Nanobody variants against an arthropod sulfiredoxin

The target was sulfiredoxin from Arthropoda, possibly a single domain of the protein: MDTTVHSAGINETHLVPMSVIQRPIPSVLDEQKVQSLMETIKNEASEEEVPPIDLLWITGSEGGDYYFSFGGCHRFEAYKRLQRPTIKAKLVKSTLGDLYHYMGSSAPKYLA

The starting binder was a nanobody (VHH) of 117 residues: QLQLVESGGGLVQAGGSMRLSCAASGFSIIWSMGWHRQAPGKQRELVAKIANGHTDYDDSVKGRFTISRDNTKNTVYLQMNSLKVEDTAVYYCAANRNTQYGPQVYWGQGTQVTVSS

Here is the predicted structure of the unmutated complex.
Amino acid sequence: MDTTVHSAGINETHLVPMSVIQRPIPSVLDEQKVQSLMETIKNEASEEEVPPIDLLWITGSEGGDYYFSFGGCHRFEAYKRLQRPTIKAKLVKSTLGDLYHYMGSSAPKYLA
Amino acid sequence: QLQLVESGGGLVQAGGSMRLSCAASGFSIIWSMGWHRQAPGKQRELVAKIANGHTDYDDSVKGRFTISRDNTKNTVYLQMNSLKVEDTAVYYCAANRNTQYGPQVYWGQGTQVTVSS
């Protein structure tokens, strides 16, 4: 599923470590698209043209940092296969309620 | 022995400024650091957070408070300008270690900030 997260109110992109990003919904991937993106990313000049993914950034009740990705599955998969340590992302300050929109009853009721 | 030590709190007149500091020791890696506050009878709330090149501020402090971090010293600062009586609270430093099992957050003992009219 290719789900888009709105980036309202945030104009900056960030290099976010792949290790902190969660994708709780399985992706449906077009292999040719993933391979094409991988070739684009390998070339430094064309990599700059790859749009940032959107990430939901949620602060838990005890101060934890949580980063969720729902859209950009082909970009995410391409970076993952290339074993890149970071990915360009736009952070969207978000809440548990926003997370429920994507996950429904599967969303955690509590984030610390 | 992981420690967070806050300093810089005290009494200040409304409209004034104050700078809080929090030094972290014993940590090998810290993902994010930040400040929370707790006014009497209220729940602890996020004030400002800084993580790896991105920041977040509570709407009530945007434009008045600035968070910054010296990664070489694992120290976070909160510059508080245009202080209001409603900013009166105990301010707690927080440090978050991301682990393979999720966030692990540590807290300081807190420092009192009192804003008088």

The site combined a largely hydrophobic patch (target H14, V16, P17, V20, W57, Y67 and L91) with a polar stretch around G63, G64 and D65. Binder W31 and H54 lay against the patch, while binder S32, K49 and N96 converged on D65. Numbering runs sequentially along each chain and follows no antibody scheme. All structures and outcomes here were predicted, and none was measured. Each candidate was made from, and compared with, the best design so far, called the reference.

The first candidate, D56W with P103N, scored below the reference and could not be placed reliably on the target. Binder D56 had packed against target W57 and formed a salt bridge with K93, while P103 in CDR3 had rested on target G64 and Y66. Losing either the charge or the rigid proline could have been responsible.

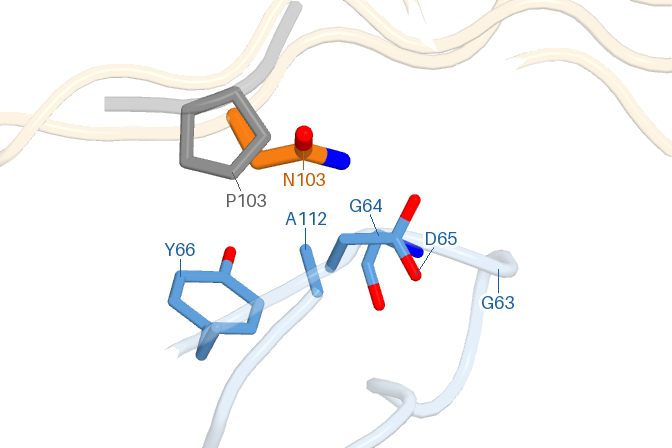
P103N is shown near target G64, D65 and Y66, with the old side chain gray, the new one orange and target residues blue. Each close-up shows one of several predicted models, with close polar atoms joined by dashes; the text counts only contacts that most of the models share.

S32T, in CDR1, was predicted to bind worse. The serine had hydrogen-bonded to target D65. Threonine retained a hydroxyl, yet the pose became uncertain, suggesting little room for an extra methyl group.

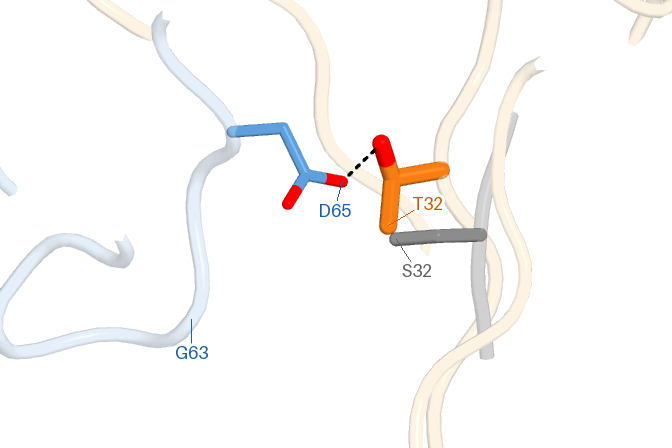
S32T is shown beside target G63 and D65.

Together, S32Y, K49N and G53N underperformed in silico, with no dependable pose. K49 in CDR2 had made a salt bridge to target D65 and hydrogen bonds to T59 and the G63 backbone, whereas G53 had only grazed target H14. Removing the charge while enlarging position 32 plausibly disrupted recognition of D65.

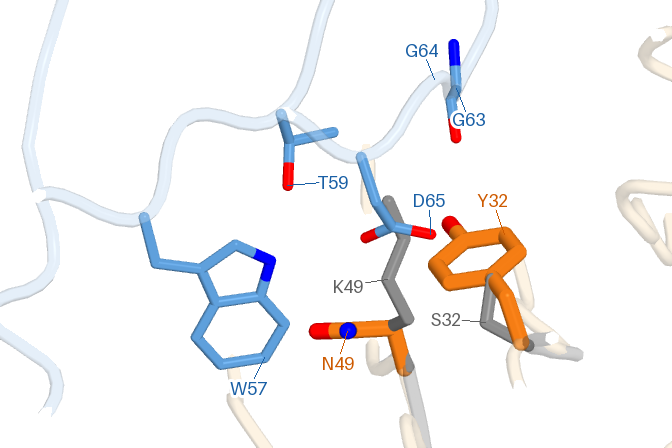
K49N and S32Y are overlaid on the reference pose near target T59, G63 and D65.

With W31A and P103S, the modelled interface deteriorated. Binder W31 had covered target P17, V20, D65 and Y67 and hydrogen-bonded to Y67. Alanine could hardly fill that space, but the placement was uncertain and the proline swap may also have contributed.

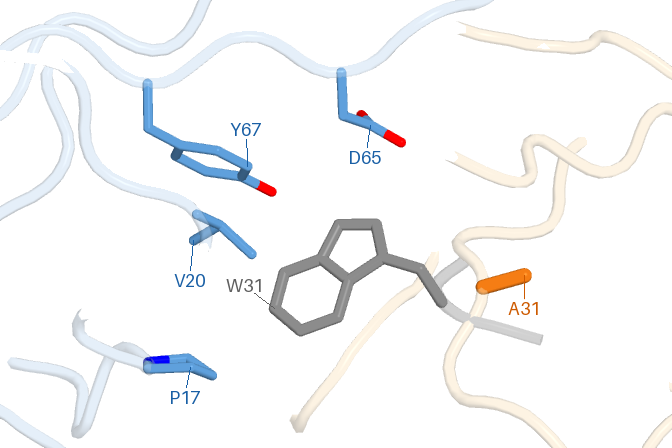
W31A is overlaid on the reference pose near target P17, V20, D65 and Y67.

The candidate pairing D56W with P103K was expected to be a weaker binder, and its orientation remained unresolved. It again gave up the salt bridge to target K93 and the proline against G64 and Y66, so their contributions could not be separated.

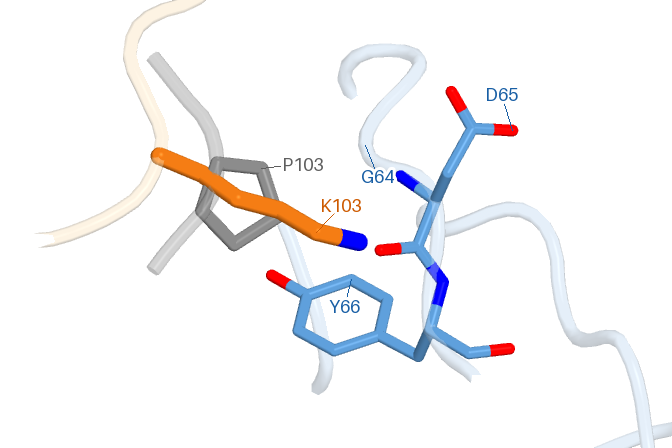
P103K is overlaid on the reference pose near target G64, D65 and Y66.

The CDR3 swap N98S scored below the reference. The asparagine had only brushed target V20 and D65, so its contacts did not explain why the serine variant lacked a reliable pose.

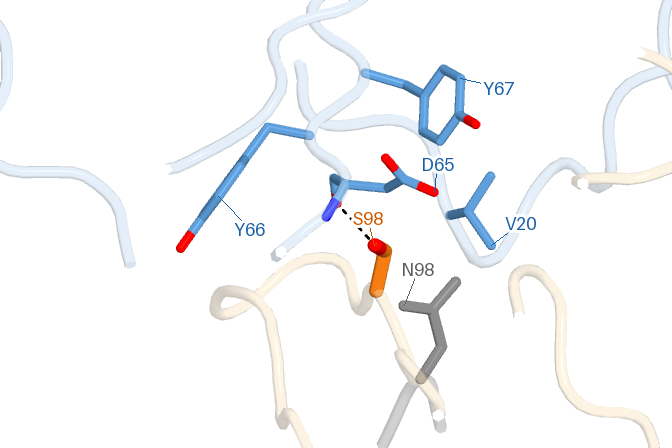
N98S is shown with target V20, D65, Y66 and Y67.

A candidate carrying S32H, K49N and N96Y was predicted to bind worse. All three original side chains had bonded to target D65. No trustworthy complex emerged, perhaps because two rings and a shorter, neutral amide could not reproduce that arrangement around the carboxylate.

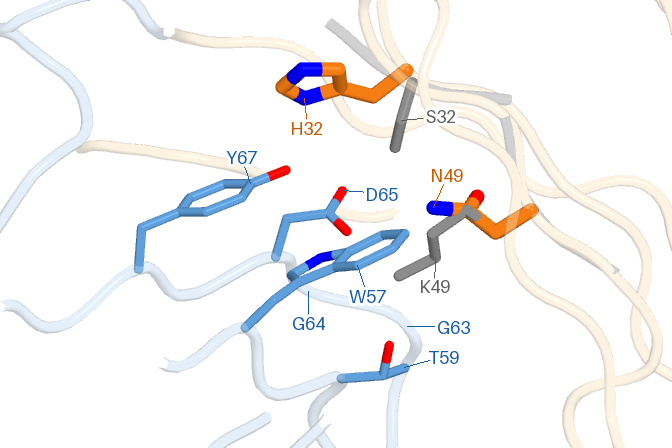
K49N and S32H are overlaid on the reference pose near target T59, G63 and D65.

The combination of T55W, N96R and V105Y underperformed in silico. Binder T55 had been at the fringe of target W57, N96 had bonded to target D65, and V105 had lain against target G63. Every replacement was larger, making crowding plausible, although the structure was too uncertain to show it.

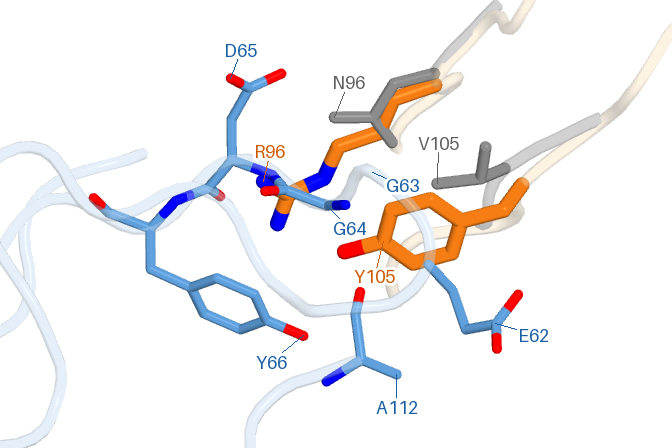
N96R and V105Y are overlaid on the reference pose near target G63, G64 and D65.

The modelled interface deteriorated with K49T, H54I and P103L, leaving no settled pose. Binder H54 had touched target H14, W57 and L91 and hydrogen-bonded to Y67. Because the lysine and proline were removed too, the result said little about position 54 itself.

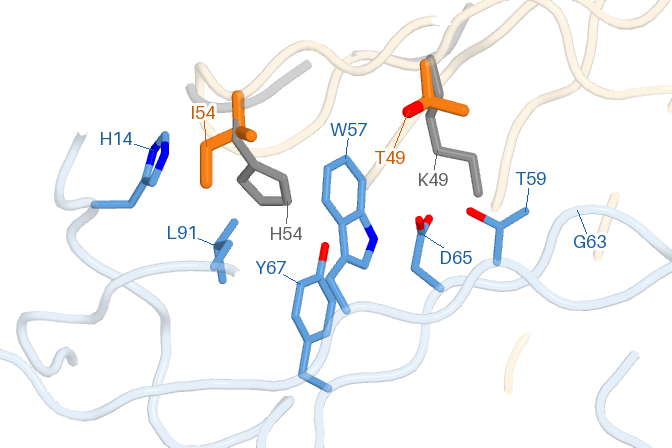
K49T and H54I are overlaid on the reference pose near target H14, W57, D65 and Y67.

H54A alone scored far above the reference and was carried forward. Alanine kept contact with target H14 and W57 but gave up L91 and Y67, including the hydrogen bond. Elsewhere, binder W31 traded its contact with target D65 for V16, and N96 gained packing on target G64 and a hydrogen bond to the G63 backbone. Binder K49 lost its own bond to G63 and its packing on D65, but retained the salt bridge. The histidine had probably been too bulky for the best fit, with a methyl group letting the neighbouring residues settle more favorably.

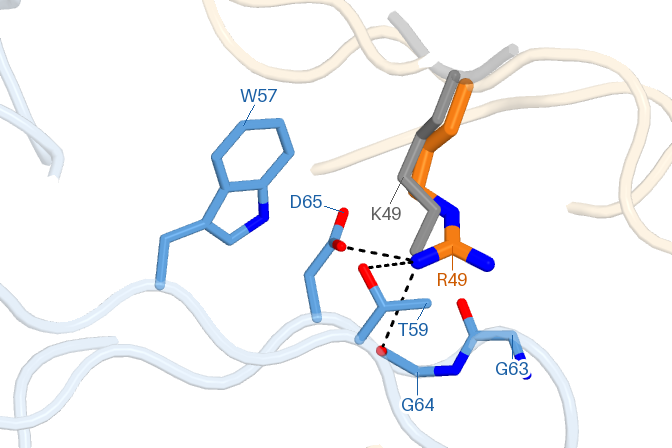
K49R is shown near target W57, T59, G63 and D65.

That comparison followed a separate candidate made from the starting design, K49R, which was expected to be a weaker binder and was discarded before H54A was tried. Arginine preserved the positive charge but gave no reliable pose. The space between target T59, G63 and D65 apparently suited the compact ammonium group of lysine better than a broad guanidinium group.

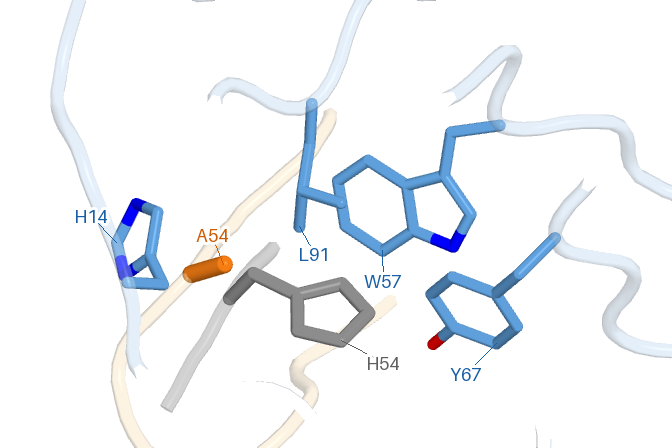
H54A is shown with target H14, W57, Y67 and L91.

Added to the H54A reference, W31E was predicted to bind worse. Tryptophan had packed against target V16, P17, V20 and Y67, whereas glutamate scarcely reached V20. The nanobody shifted and gained other bonds, including one from its N52 backbone to target H14, but these apparently did not compensate for uncovering the hydrophobic patch.

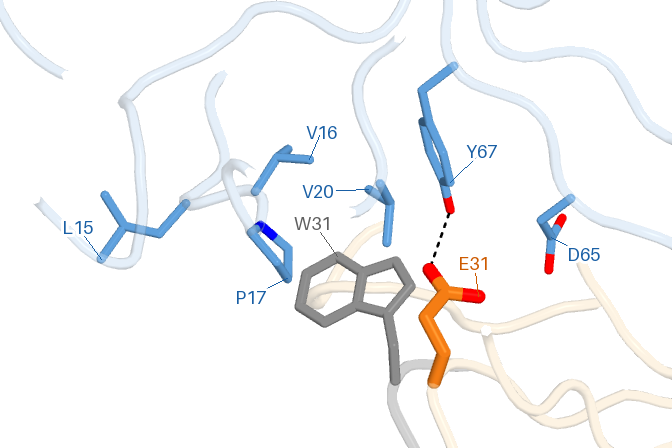
W31E is shown beside target V16, P17, V20 and Y67.

N96W scored far below the reference, and its placement was unreliable. The small amide had fitted against target G64 while bonding to D65 and the G63 backbone. An indole was probably too large for this spot and unable to replace both bonds.

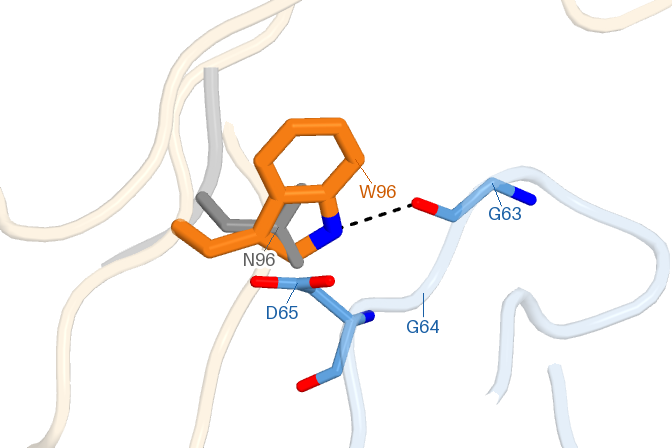
N96W is shown with target G63, G64 and D65.

With S32Y, Y57W and D58S, the nanobody was expected to be a much weaker binder. Binder Y57 had made only glancing contact with target K93, and D58 had no steady partner. Disturbing the bond from S32 to target D65 was the simplest explanation, though three swaps and an unresolved pose left it unproven.

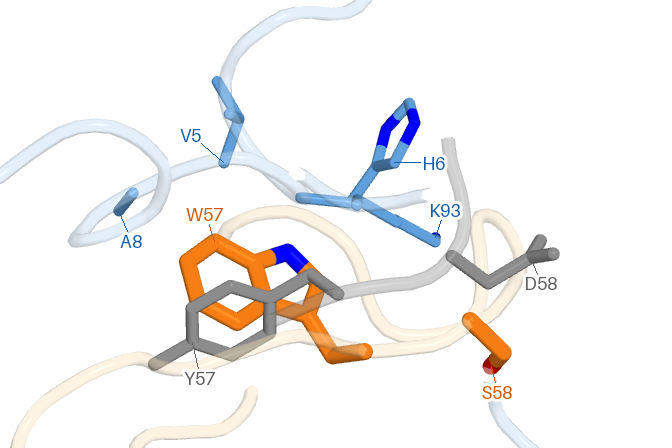
Binder swaps Y57W and D58S are shown near target V5, H6, A8 and K93.

K49L underperformed by a wide margin in silico. Lysine had packed along target W57 while bonding to T59 and D65. Leucine offered hydrocarbon without the charged tip, which likely explained the absence of a convincing complex.

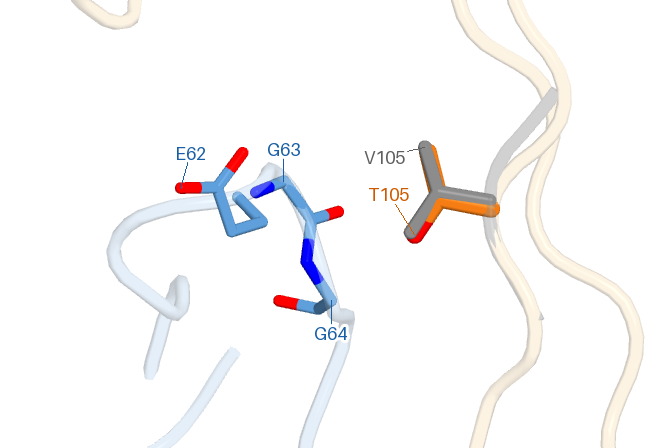
V105T is shown beside target E62, G63 and G64.

Just before that candidate, V105T had also scored below the same reference. Threonine kept the valine's packing on target G63 and added hydrogen bonds to the G63 and G64 backbone. The contacts alone did not explain the decline, although stripping water from a hydroxyl can cost more than its new bonds return.

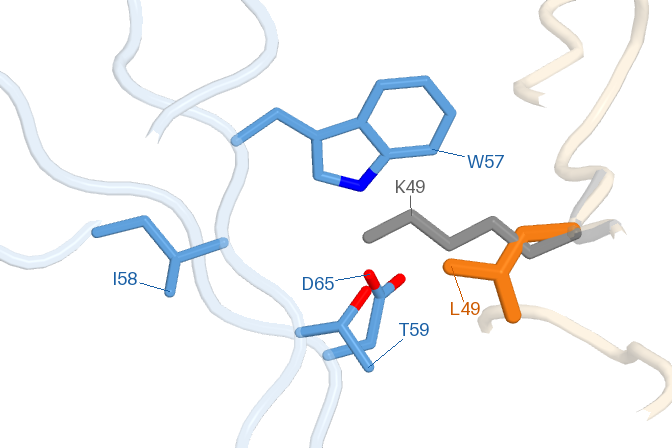
K49L is overlaid on the reference pose near target W57, T59 and D65.

Under A51S, A54K and V105I, the modelled interface deteriorated sharply and lost its defined pose. Binder A51 had skimmed target W57, D65 and Y67, and V105 had met target G63. A long, charged lysine seemed ill suited to the place of A54 against target H14 and W57, but its effect was not isolated.

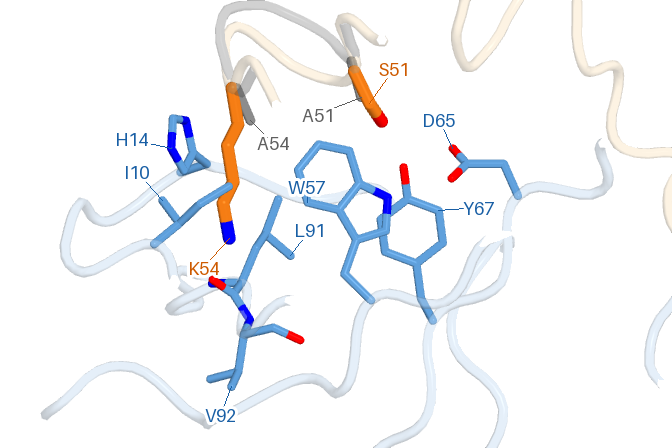
A54K and A51S are overlaid on the reference pose near target H14, W57, Y67 and L91.

The CDR2 pair A51F and N52Q was predicted to bind better and became the reference. Both positions had previously made only marginal contact. F51 now spread across target V16, P17, W57, Y67 and L91, while Q52 packed on target P17, bonded to the L15 backbone and used its own backbone to bond to H14. Binder W31 lost its contact with target V16 and its bond to Y67, suggesting that CDR2 was taking over the patch.

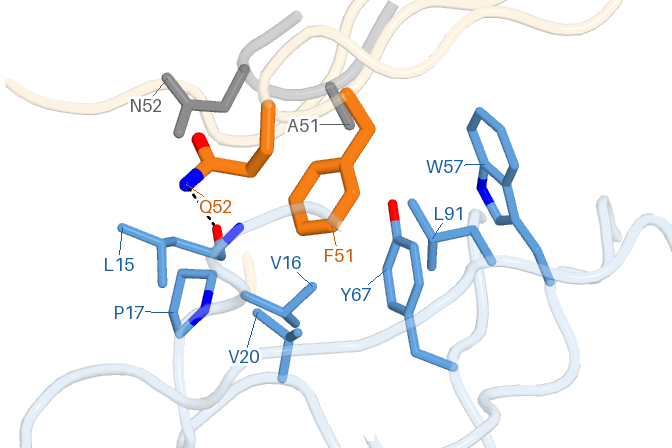
A51F and N52Q are shown with target L15, V16, P17, W57, Y67 and L91.

The candidate with W31E, F51A and Q52F outperformed that reference in silico and was kept. F52 covered target V16, P17, V20 and Y67 and retained the backbone bond to H14. The restored A51 packed on target W57 and Y67, and A54 reached target L91. E31 only grazed target V20, the tryptophan's one remaining packing partner. W31E was probably tolerable here because another aromatic ring covered the patch, though nothing showed that glutamate itself helped.

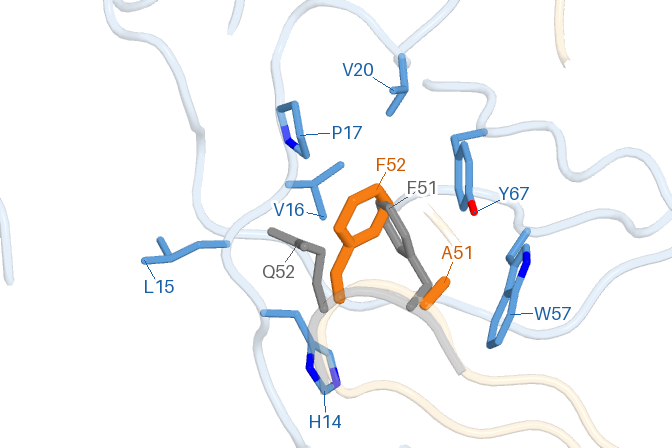
Q52F and F51A are shown with target H14, V16, P17, V20, W57 and Y67.

This candidate was the best overall. It differed from the start by W31E, N52F and H54A, had a confidently modelled interface, and was predicted to bind far better: QLQLVESGGGLVQAGGSMRLSCAASGFSIIESMGWHRQAPGKQRELVAKIAFGATDYDDSVKGRFTISRDNTKNTVYLQMNSLKVEDTAVYYCAANRNTQYGPQVYWGQGTQVTVSS

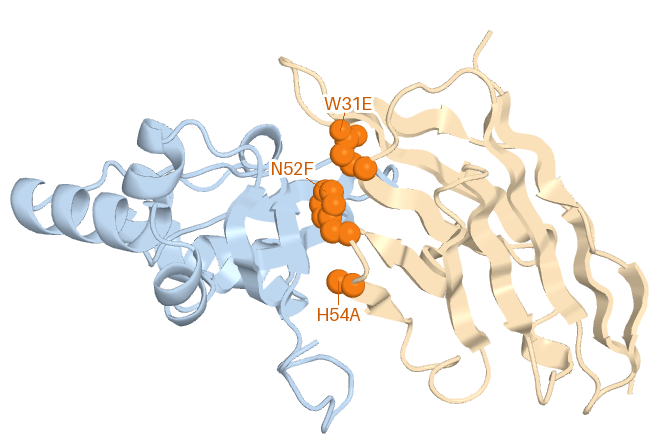
The final complex is shown with the target pale blue, the binder pale orange and side chains that differ from the start as orange spheres.

The predictions favored an aromatic side chain over target V16, P17, V20 and Y67, supplied in the best design by binder F52, with small alanines at 51 and 54 against target W57. They also favored keeping binder S32, K49 and N96 around target D65, where even conservative swaps at 32 and 49 fared worse. Binder N98 and V105 were best left in place, as, on less direct evidence, were D56 opposite target K93 and P103 against target G64 and Y66. The changes to avoid were bulk around D65 or at binder position 54, loss of the lysine, a hydroxyl at 105, and removal of the aromatic cover without a replacement.